Scientist: The target is a PadR family transcriptional regulator from Pseudonocardiaceae, possibly just one domain of the protein. Its sequence is: MTDGAVRHRGGDFCHPRGLLDACLLLLMRERPAHGYELRSRLARLGLTEQAPGSIYRALRRLHADGLARASWQHSACTGPDRRVYAITPEGEEALELTRAAAVDLVHTLDTFLAEYHRVSSAVPEQGRSMGAGALTGAREPS

The starting design is a 67-residue minibinder: SGSSGEDNELEEEAIEFLSEILFILKIIMILLSMMSDNDPEVRELERKVERVTRKLKREKQSLKAAQ

Co-folded model of the target and the binder:
């Protein structure tokens, strides 16, 4: 184990790439599947903005990192690769770490927004009227 | 809050940042919905994600209206 990872919690786990990896691991855990099936299932979950290459790259990364394992059909190797992806025990652990980081992020955002709202409500401003062309609605109070 | 070109760039960057966070929250909501159907802790987190999402959407709209 490396502490040199500095816990990349705030960055890597909650980055869209890391969260996409977690979704793929969850889908594989439910049912091992081909890459095209995983992409189709993500699309039904509302992640259609992901470019196809991004999903395939994530699957290769998961496999290379040992978080997913891949199998091929020998008799069907005449066409495009037909890799079936399934989660590994290491993938299960990574999925739990990602879930925990996601929970922390949600709590942090909730706390920040509650504090921001409290401070904004407590600061009586000079006619903080956006209707008068004022631009203060999204100002960050200090 | 001067309204120079720098303010416009800062507001655009803030809108992009909020858009990125909203996308992250959408993925988190999907993760939570796939993990447990009846876990009260997961449902509590889902409610929190929805609340945070609504607050951030309001902030993003406020920034867009100021442009």
């Amino acid at each position: 184990m490396t502490d040199g990872a500095v816990r990349h919690r705030g960055g890597d786990f909650c980055h869209p790439r890391g969260l996409l990896d977690a979704c793929l691991l969850l889908l594989m855990r439910e049912r091992p599947a081909h890459g095209y099936e995983l992409r189709s299932r993500l699309a039904r979950l509302g992640l259609t903005e992901q470019a196809p290459g991004s999903i395939y790259r994530a699957l290769r990364r998961l496999h290379a990192d040992g978080l997913a394992r891949a199998s091929w059909q020998h008799s069907a190797c005449t066409g495009p690769d037909r890799r079936v992806y399934a989660i590994t025990p290491e993938g299960e652990e990574a999925l739990e770490l990602t879930r925990a980081a996601a929970v922390d992020l949600v709590h942090t955002l909730d706390t920040f927004l509650a504090e921001y709202h409290r401070v904004s409500s407590a600061v009586p401003e000079q006619g903080r009227s956006m209707g008068a062309g004022a631009l203060t609605g999204a100002r960050e109070p200090s | 809050s001067g309204s120079s070109g720098e303010d416009n760039e800062l507001e655009e960057e803030a809108i992009e940042f909020l858009s990125e966070i909203l996308f992250i929250l959408k993925i988190i909501m999907i993760l939570l919905s796939m993990m447990s159907d009846n876990d009260p802790e997961v449902r509590e987190l889902e409610r929190k994600v929805e609340r945070v999402t609504r607050k951030l959407k309001r902030e993003k709209q406020s920034l867009k209206a100021a442009q």

Where does it sit?

Colleague: On a mostly helical, largely nonpolar site. The binder's first helix lies against target residues including P16, L19, L26 and the loop at G46 and L47. Its second helix follows the target helix carrying V103, V106, D110 and L113. All structures and effects here come from a structure prediction model, so real binding may differ.

Scientist: Take L31V. In the binder's first helix, L31 packs against the target's A22, C23 and L26. What does that replacement do?

Colleague: Predicted binding is weaker. Valine keeps only the contact with L26, probably because it is too short to reach A22 and C23. Binder I30 picks up C23 and binder E59 meets target Y116, but these gains apparently don't compensate. The starting design remains the incumbent, the best so far.

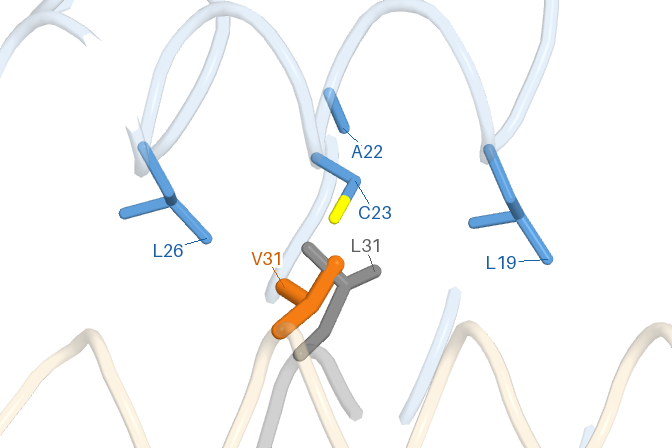
L31V beside target L19, A22, C23 and L26, with the old side chain in gray, the new one in orange and the target's residues in blue. Only one of the repeated predictions is pictured each time, with dashes for its possible hydrogen bonds; the text goes by what most predictions agree on, which may be fewer bonds.

Scientist: On the same helix, F23 rests on the target's P16 and L47. What about F23E?

Colleague: Predicted binding is about the same, and the incumbent stays. The glutamate gives up the ring's packing and lies near a like charge, target E49, while binder I21 gains contact with target L109. Both local changes look unfavorable, so the contacts don't readily explain the tolerance.

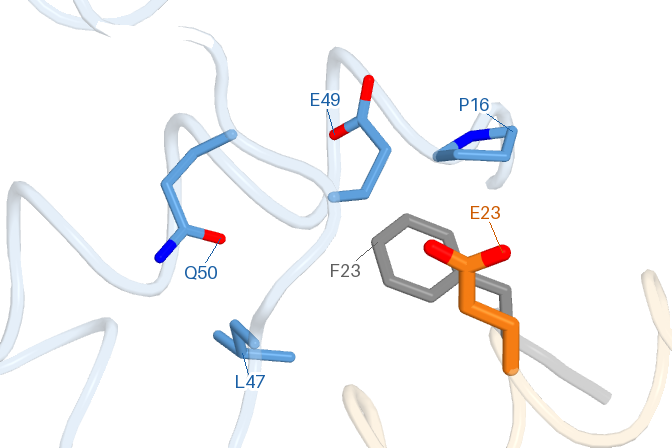
F23E with target P16, L47, E49 and Q50.

Scientist: In the binder's second helix, L56 leans on target L113. How does L56V fare?

Colleague: No real change in affinity is expected, so leucine stays. Valine only grazes L113, which suggests that the leucine's contact contributes little more than that light touch.

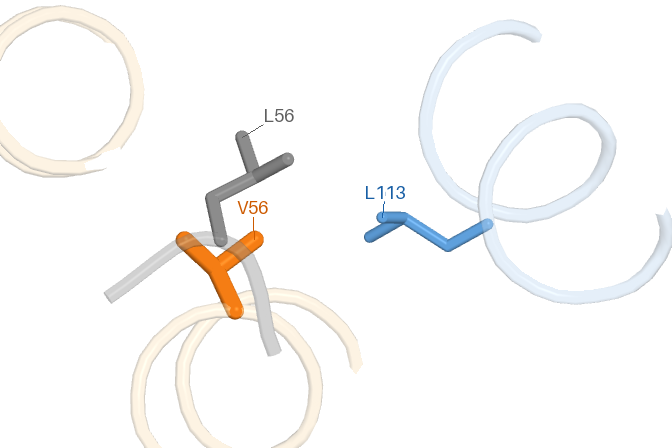
L56V with target L113.

Scientist: S1N changes the binder's first residue, which has no lasting contact with the target. Any effect?

Colleague: The variant is predicted to bind about as well as the incumbent and isn't kept. Asparagine finds no partner either, as seems reasonable for a polar residue on a loose end.

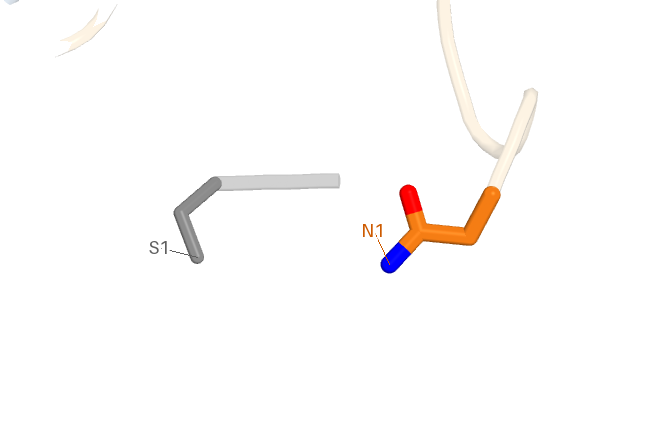
S1N, with the old binder laid onto the new pose and no target residue close enough to draw.

Scientist: And L56F, replacing that same binder leucine against target L113?

Colleague: Predicted binding is much stronger, and this variant becomes the incumbent. Phenylalanine packs against both L113 and L109 of the target. Binder I21 also gains contact with L109, while binder V52 loses it. The likely reason for the gain is that a broad, flat ring spans a nonpolar patch that leucine and valine only partly cover.

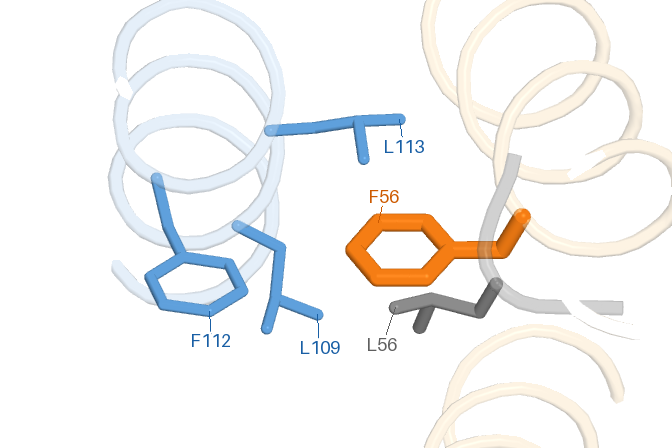
L56F with target L109, F112 and L113.

Scientist: One variant combines M34L, M35Q and F56I. In the incumbent, M34 touches target L26 and L27, M35 touches target R99, and F56 lies across target L109 and L113. What happens?

Colleague: It is a far poorer predicted binder, so none of these is carried forward. Binder L34 and Q35 keep the methionines' partners, but I56 holds only L113. Losing L109 is a plausible cost, though this variant alone cannot divide the blame among the replacements.

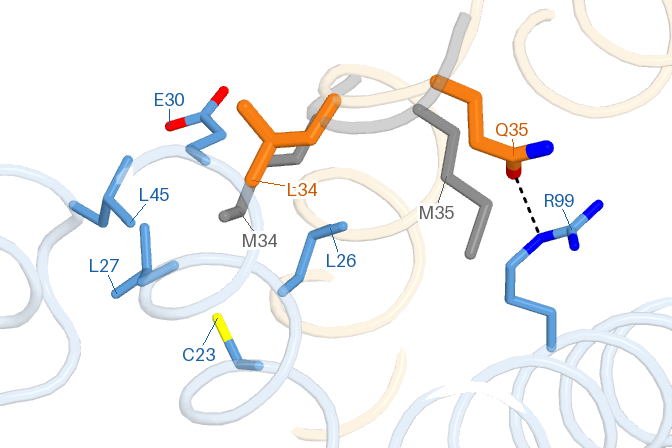
M34L and M35Q with target C23, L26, L27, E30, L45 and R99.

Scientist: Binder K26, in the first helix, makes a hydrogen bond to the backbone of target G46. What comes of K26G?

Colleague: That replacement is predicted to weaken binding, and lysine stays. Glycine has no side chain to reach the target's loop, so the bond disappears. It also tends to destabilize helices, which may add to the cost.

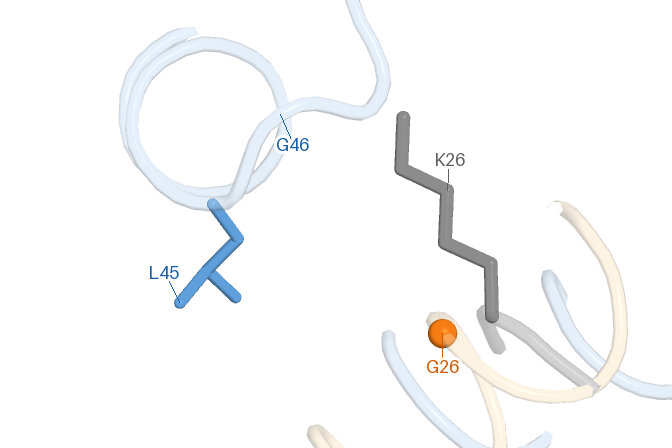
K26G with target L45 and G46.

Scientist: Consider I28L, V49I and V52I together. Binder I28 sits against target L19, A102 and V106. On the second helix, V49 meets target V106 and V52 meets target D110.

Colleague: The combination is expected to reduce affinity, so the incumbent holds. Binder L28 keeps A102 and gains L105 but leaves L19 and V106, while the new isoleucines keep the valines' partners. Elsewhere, binder K55 loses its salt bridge to target D110, and binder I21 and F56 both lose target L109. The altered shapes and extra bulk may shift how the helices seat, but no single replacement can be held responsible.

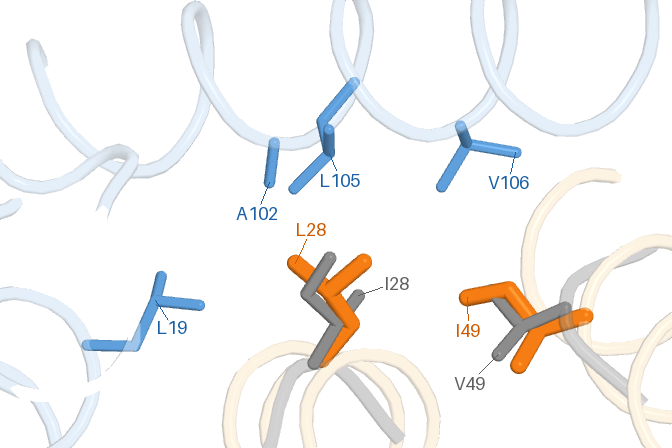
I28L and V49I with target L19, A102, L105 and V106.

Scientist: The binder's L45, on the second helix, packs against target V103. What does L45F give?

Colleague: This variant is predicted to bind more weakly and is set aside. The ring touches target V106 as well as V103, and binder K48 gains a hydrogen bond to target H107, so the contacts alone don't account for the result. Perhaps the helices lie too close here to accommodate a ring comfortably.

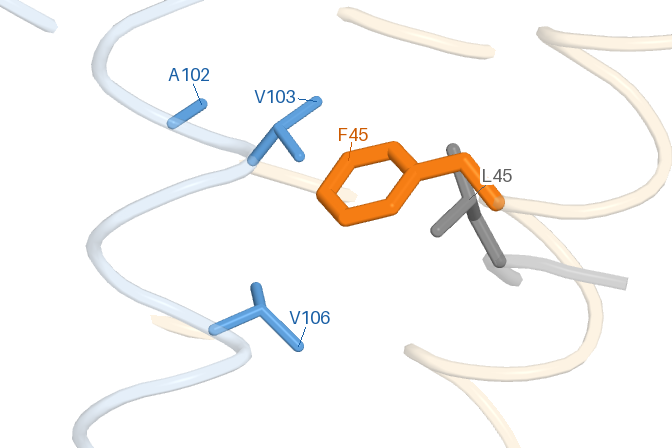
L45F with target A102, V103 and V106.

Scientist: What about F56I by itself, replacing the binder's ring on target L109 and L113?

Colleague: Predicted binding is weaker, and phenylalanine stays. Isoleucine retains L113 but not L109, so being nonpolar seems insufficient without the ring's reach. The drop is smaller than when M34L and M35Q accompany it, which suggests that one or both of those carry a cost too.

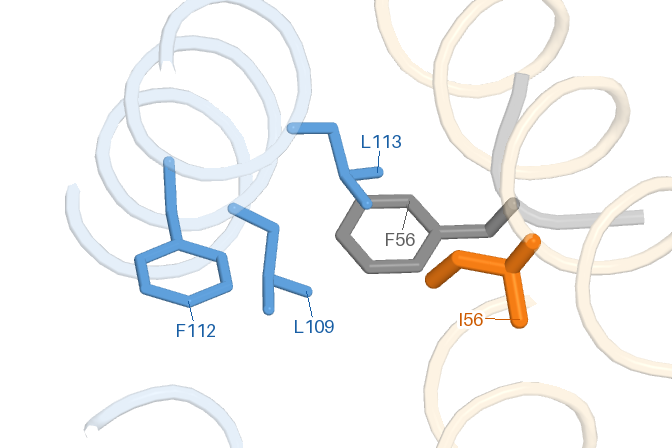
F56I with target L109, F112 and L113.

Scientist: G5, at the beginning of the binder's first helix, has no steady contact with the target. Does G5E matter?

Colleague: Expected affinity is essentially unchanged, and the replacement isn't adopted. Glutamate stays clear of the target too. The hydrogen bond from binder K48 to target H107 appears again, without evident benefit.

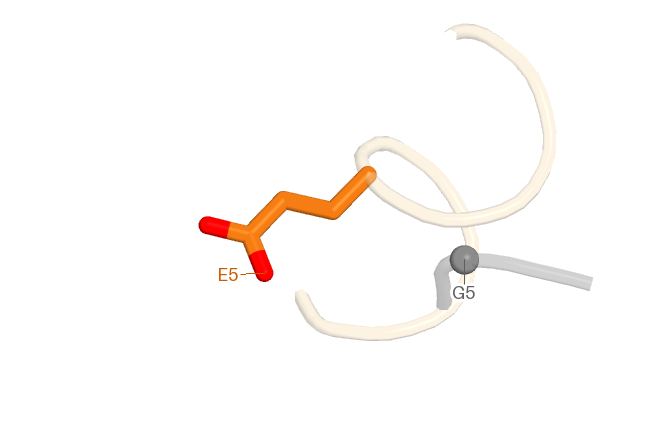
G5E, with no target residue close enough to draw.

Scientist: Binder E20 touches target P16 in the starting design but has no regular partner in the incumbent. How does E20D compare?

Colleague: It leaves predicted binding about level, so glutamate stays. The shorter acid has no regular partner either, although binder F17 gains contact with target L135. Shortening a side chain that is already disengaged probably sacrifices little.

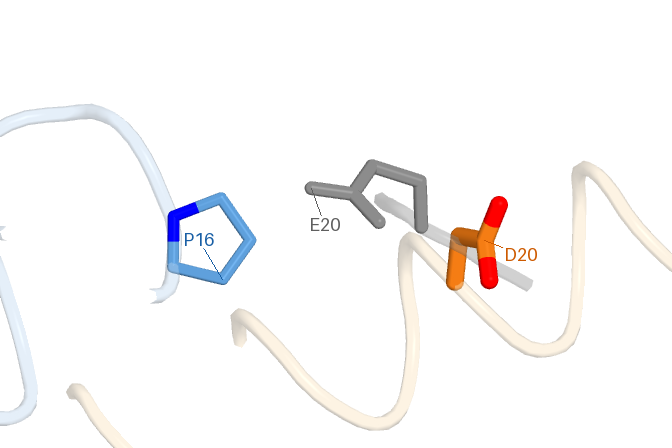
E20D with target P16.

Scientist: With F56S, serine replaces the binder's phenylalanine over target L109 and L113. What is the prediction?

Colleague: The variant is predicted to bind far more weakly, and the incumbent stands. Serine loses L109 and only brushes L113. Small and polar, it presumably leaves exposed a greasy surface that isoleucine at least partly covers.

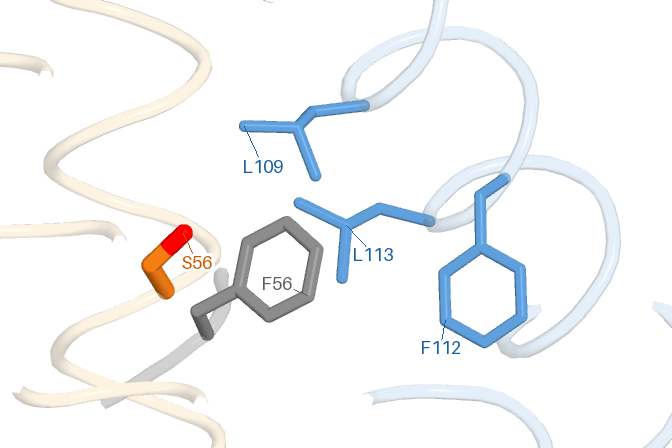
F56S with target L109, F112 and L113.

Scientist: Suppose D7M, E20L and F23A come together in the binder's first helix. D7 and E20 have no steady partners, and F23 now only skims target P16, L47 and Q50.

Colleague: That makes a poorer predicted binder, and it isn't kept. Binder L20 gains packing on target P16, while M7 and A23 make no lasting contact. Removing the ring could matter, but the earlier tolerance of F23E argues against blaming that alone. The cause remains unresolved.

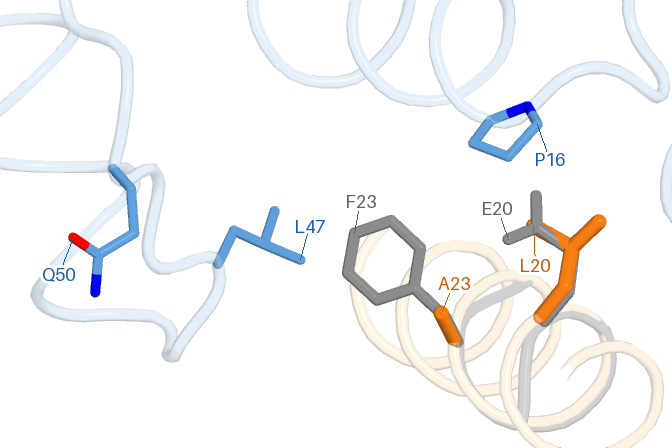
F23A and E20L with target P16, L47 and Q50.

Scientist: And L25E, L45M and E59I? Binder L25 packs on target L109, binder L45 on target V103, and binder E59 both rests against target Y116 and forms a hydrogen bond with it.

Colleague: Predicted binding is much weaker, so the incumbent is unchanged. The model cannot place this variant with confidence, which leaves no new contacts to trust. Burying a charge against L109 would be costly, and isoleucine cannot make glutamate's hydrogen bond, but these are chemical guesses about replacements that aren't tested separately.

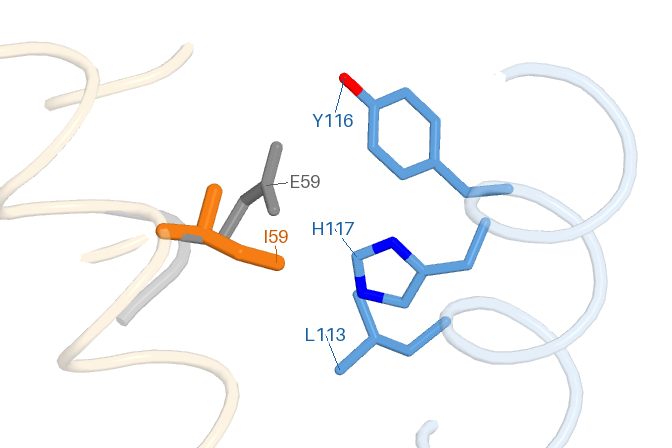
E59I with target L113, Y116 and H117, the variant being laid onto the earlier design's pose.

Scientist: What does D7Y do on its own? That binder aspartate has no steady partner on the target.

Colleague: It is predicted neither to strengthen nor to weaken binding appreciably, and aspartate stays. Tyrosine finds no lasting contact, and a ring presumably offers little without a surface to lie on. Binder K26 and K48 add contacts with target G46 and H107, respectively, to no clear effect.

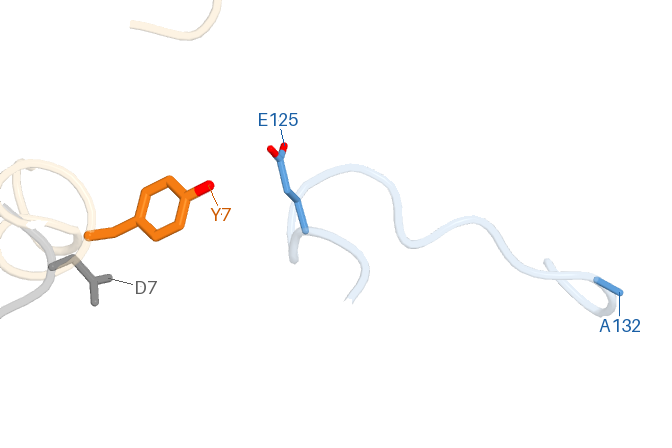
D7Y with target E125 and A132.

Scientist: How about S1T, at the binder's unengaged first position?

Colleague: Predicted binding is again much the same, so serine remains. Like asparagine, threonine has no consistent partner, and the same K26 and K48 contacts appear as with D7Y. This tip of the binder seems to contribute little.

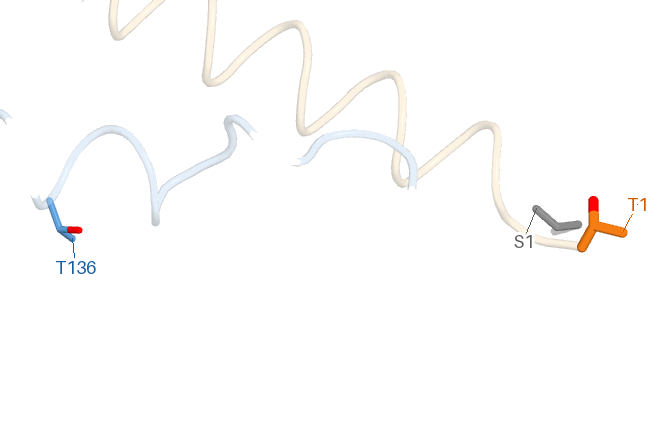
S1T with target T136.

Scientist: L45A replaces the binder leucine that packs against target V103. Which way does it go?

Colleague: It is expected to enhance affinity, and the variant becomes the incumbent. Alanine makes only glancing contact with V103, while binder M35 gains packing on target L95. Since phenylalanine does worse than leucine and alanine does better, the likely explanation is limited room. A small side chain that favors a helix may let the surrounding surfaces settle together.

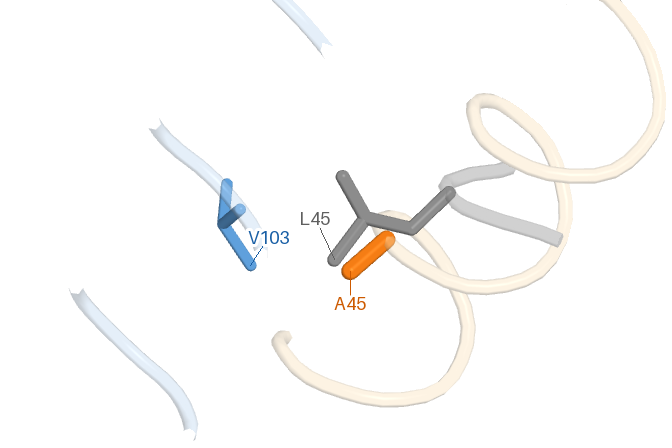
L45A with target V103.

Scientist: On that background, take D37G, V42T and V49A. Binder D37 is in the loop between the helices, with no steady target contact. V42 just brushes target R99, and V49 packs against target V106.

Colleague: This variant is predicted to bind more tightly and takes over as the incumbent. Binder T42 forms a hydrogen bond to R99, A49 still packs on V106, and A45 now sits properly against target V103. G37 remains out of contact. Threonine adds a hydroxyl at roughly valine's size, alanine may allow a closer approach, and glycine may ease the turn, but their contributions cannot be separated.

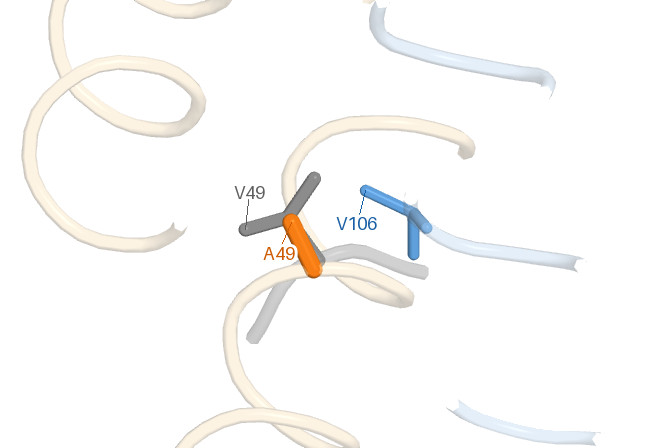
V49A with target V106.

Scientist: Which design is best overall?

Colleague: That one, carrying D37G, V42T, L45A, V49A and L56F. Its predicted binding is much stronger than the starting design's, and its interface is modelled with confidence. The sequence is: SGSSGEDNELEEEAIEFLSEILFILKIIMILLSMMSGNDPETREAERKAERVTRKFKREKQSLKAAQ

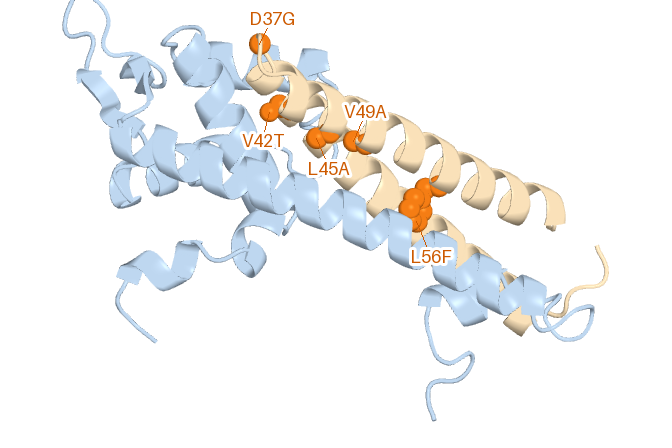
The whole final complex, with the target in pale blue, the binder in pale orange and the side chains that differ from the start as orange spheres.

Scientist: So what does this target want from a binder?

Colleague: The predictions favor nonpolar side chains sized to the space available. The clearest preference is for phenylalanine at binder position 56, spanning target L109 and L113. Facing target V103 and V106, they favor small residues: alanine at binder position 45 and, with less certainty, at 49.

On the binder's first helix, the best design keeps I21 and L25 against target L109, I27 and I28 against target L19, and M34 and M35 against target L26. Leucine is favored over valine at position 31. Polar residues border this packing, with binder K26 at the target's G46 loop, T42 bonded to target R99, K48 to target H107, K55 to target D110 and E59 to target H117, though most of these bonds aren't tested individually.

The predictions argue against a smaller or polar residue at binder position 56, a ring at 45 and glycine at 26, and more tentatively against a charge at 25. Single replacements at binder positions 1, 5 and 7, which lack steady target contacts, make little predicted difference.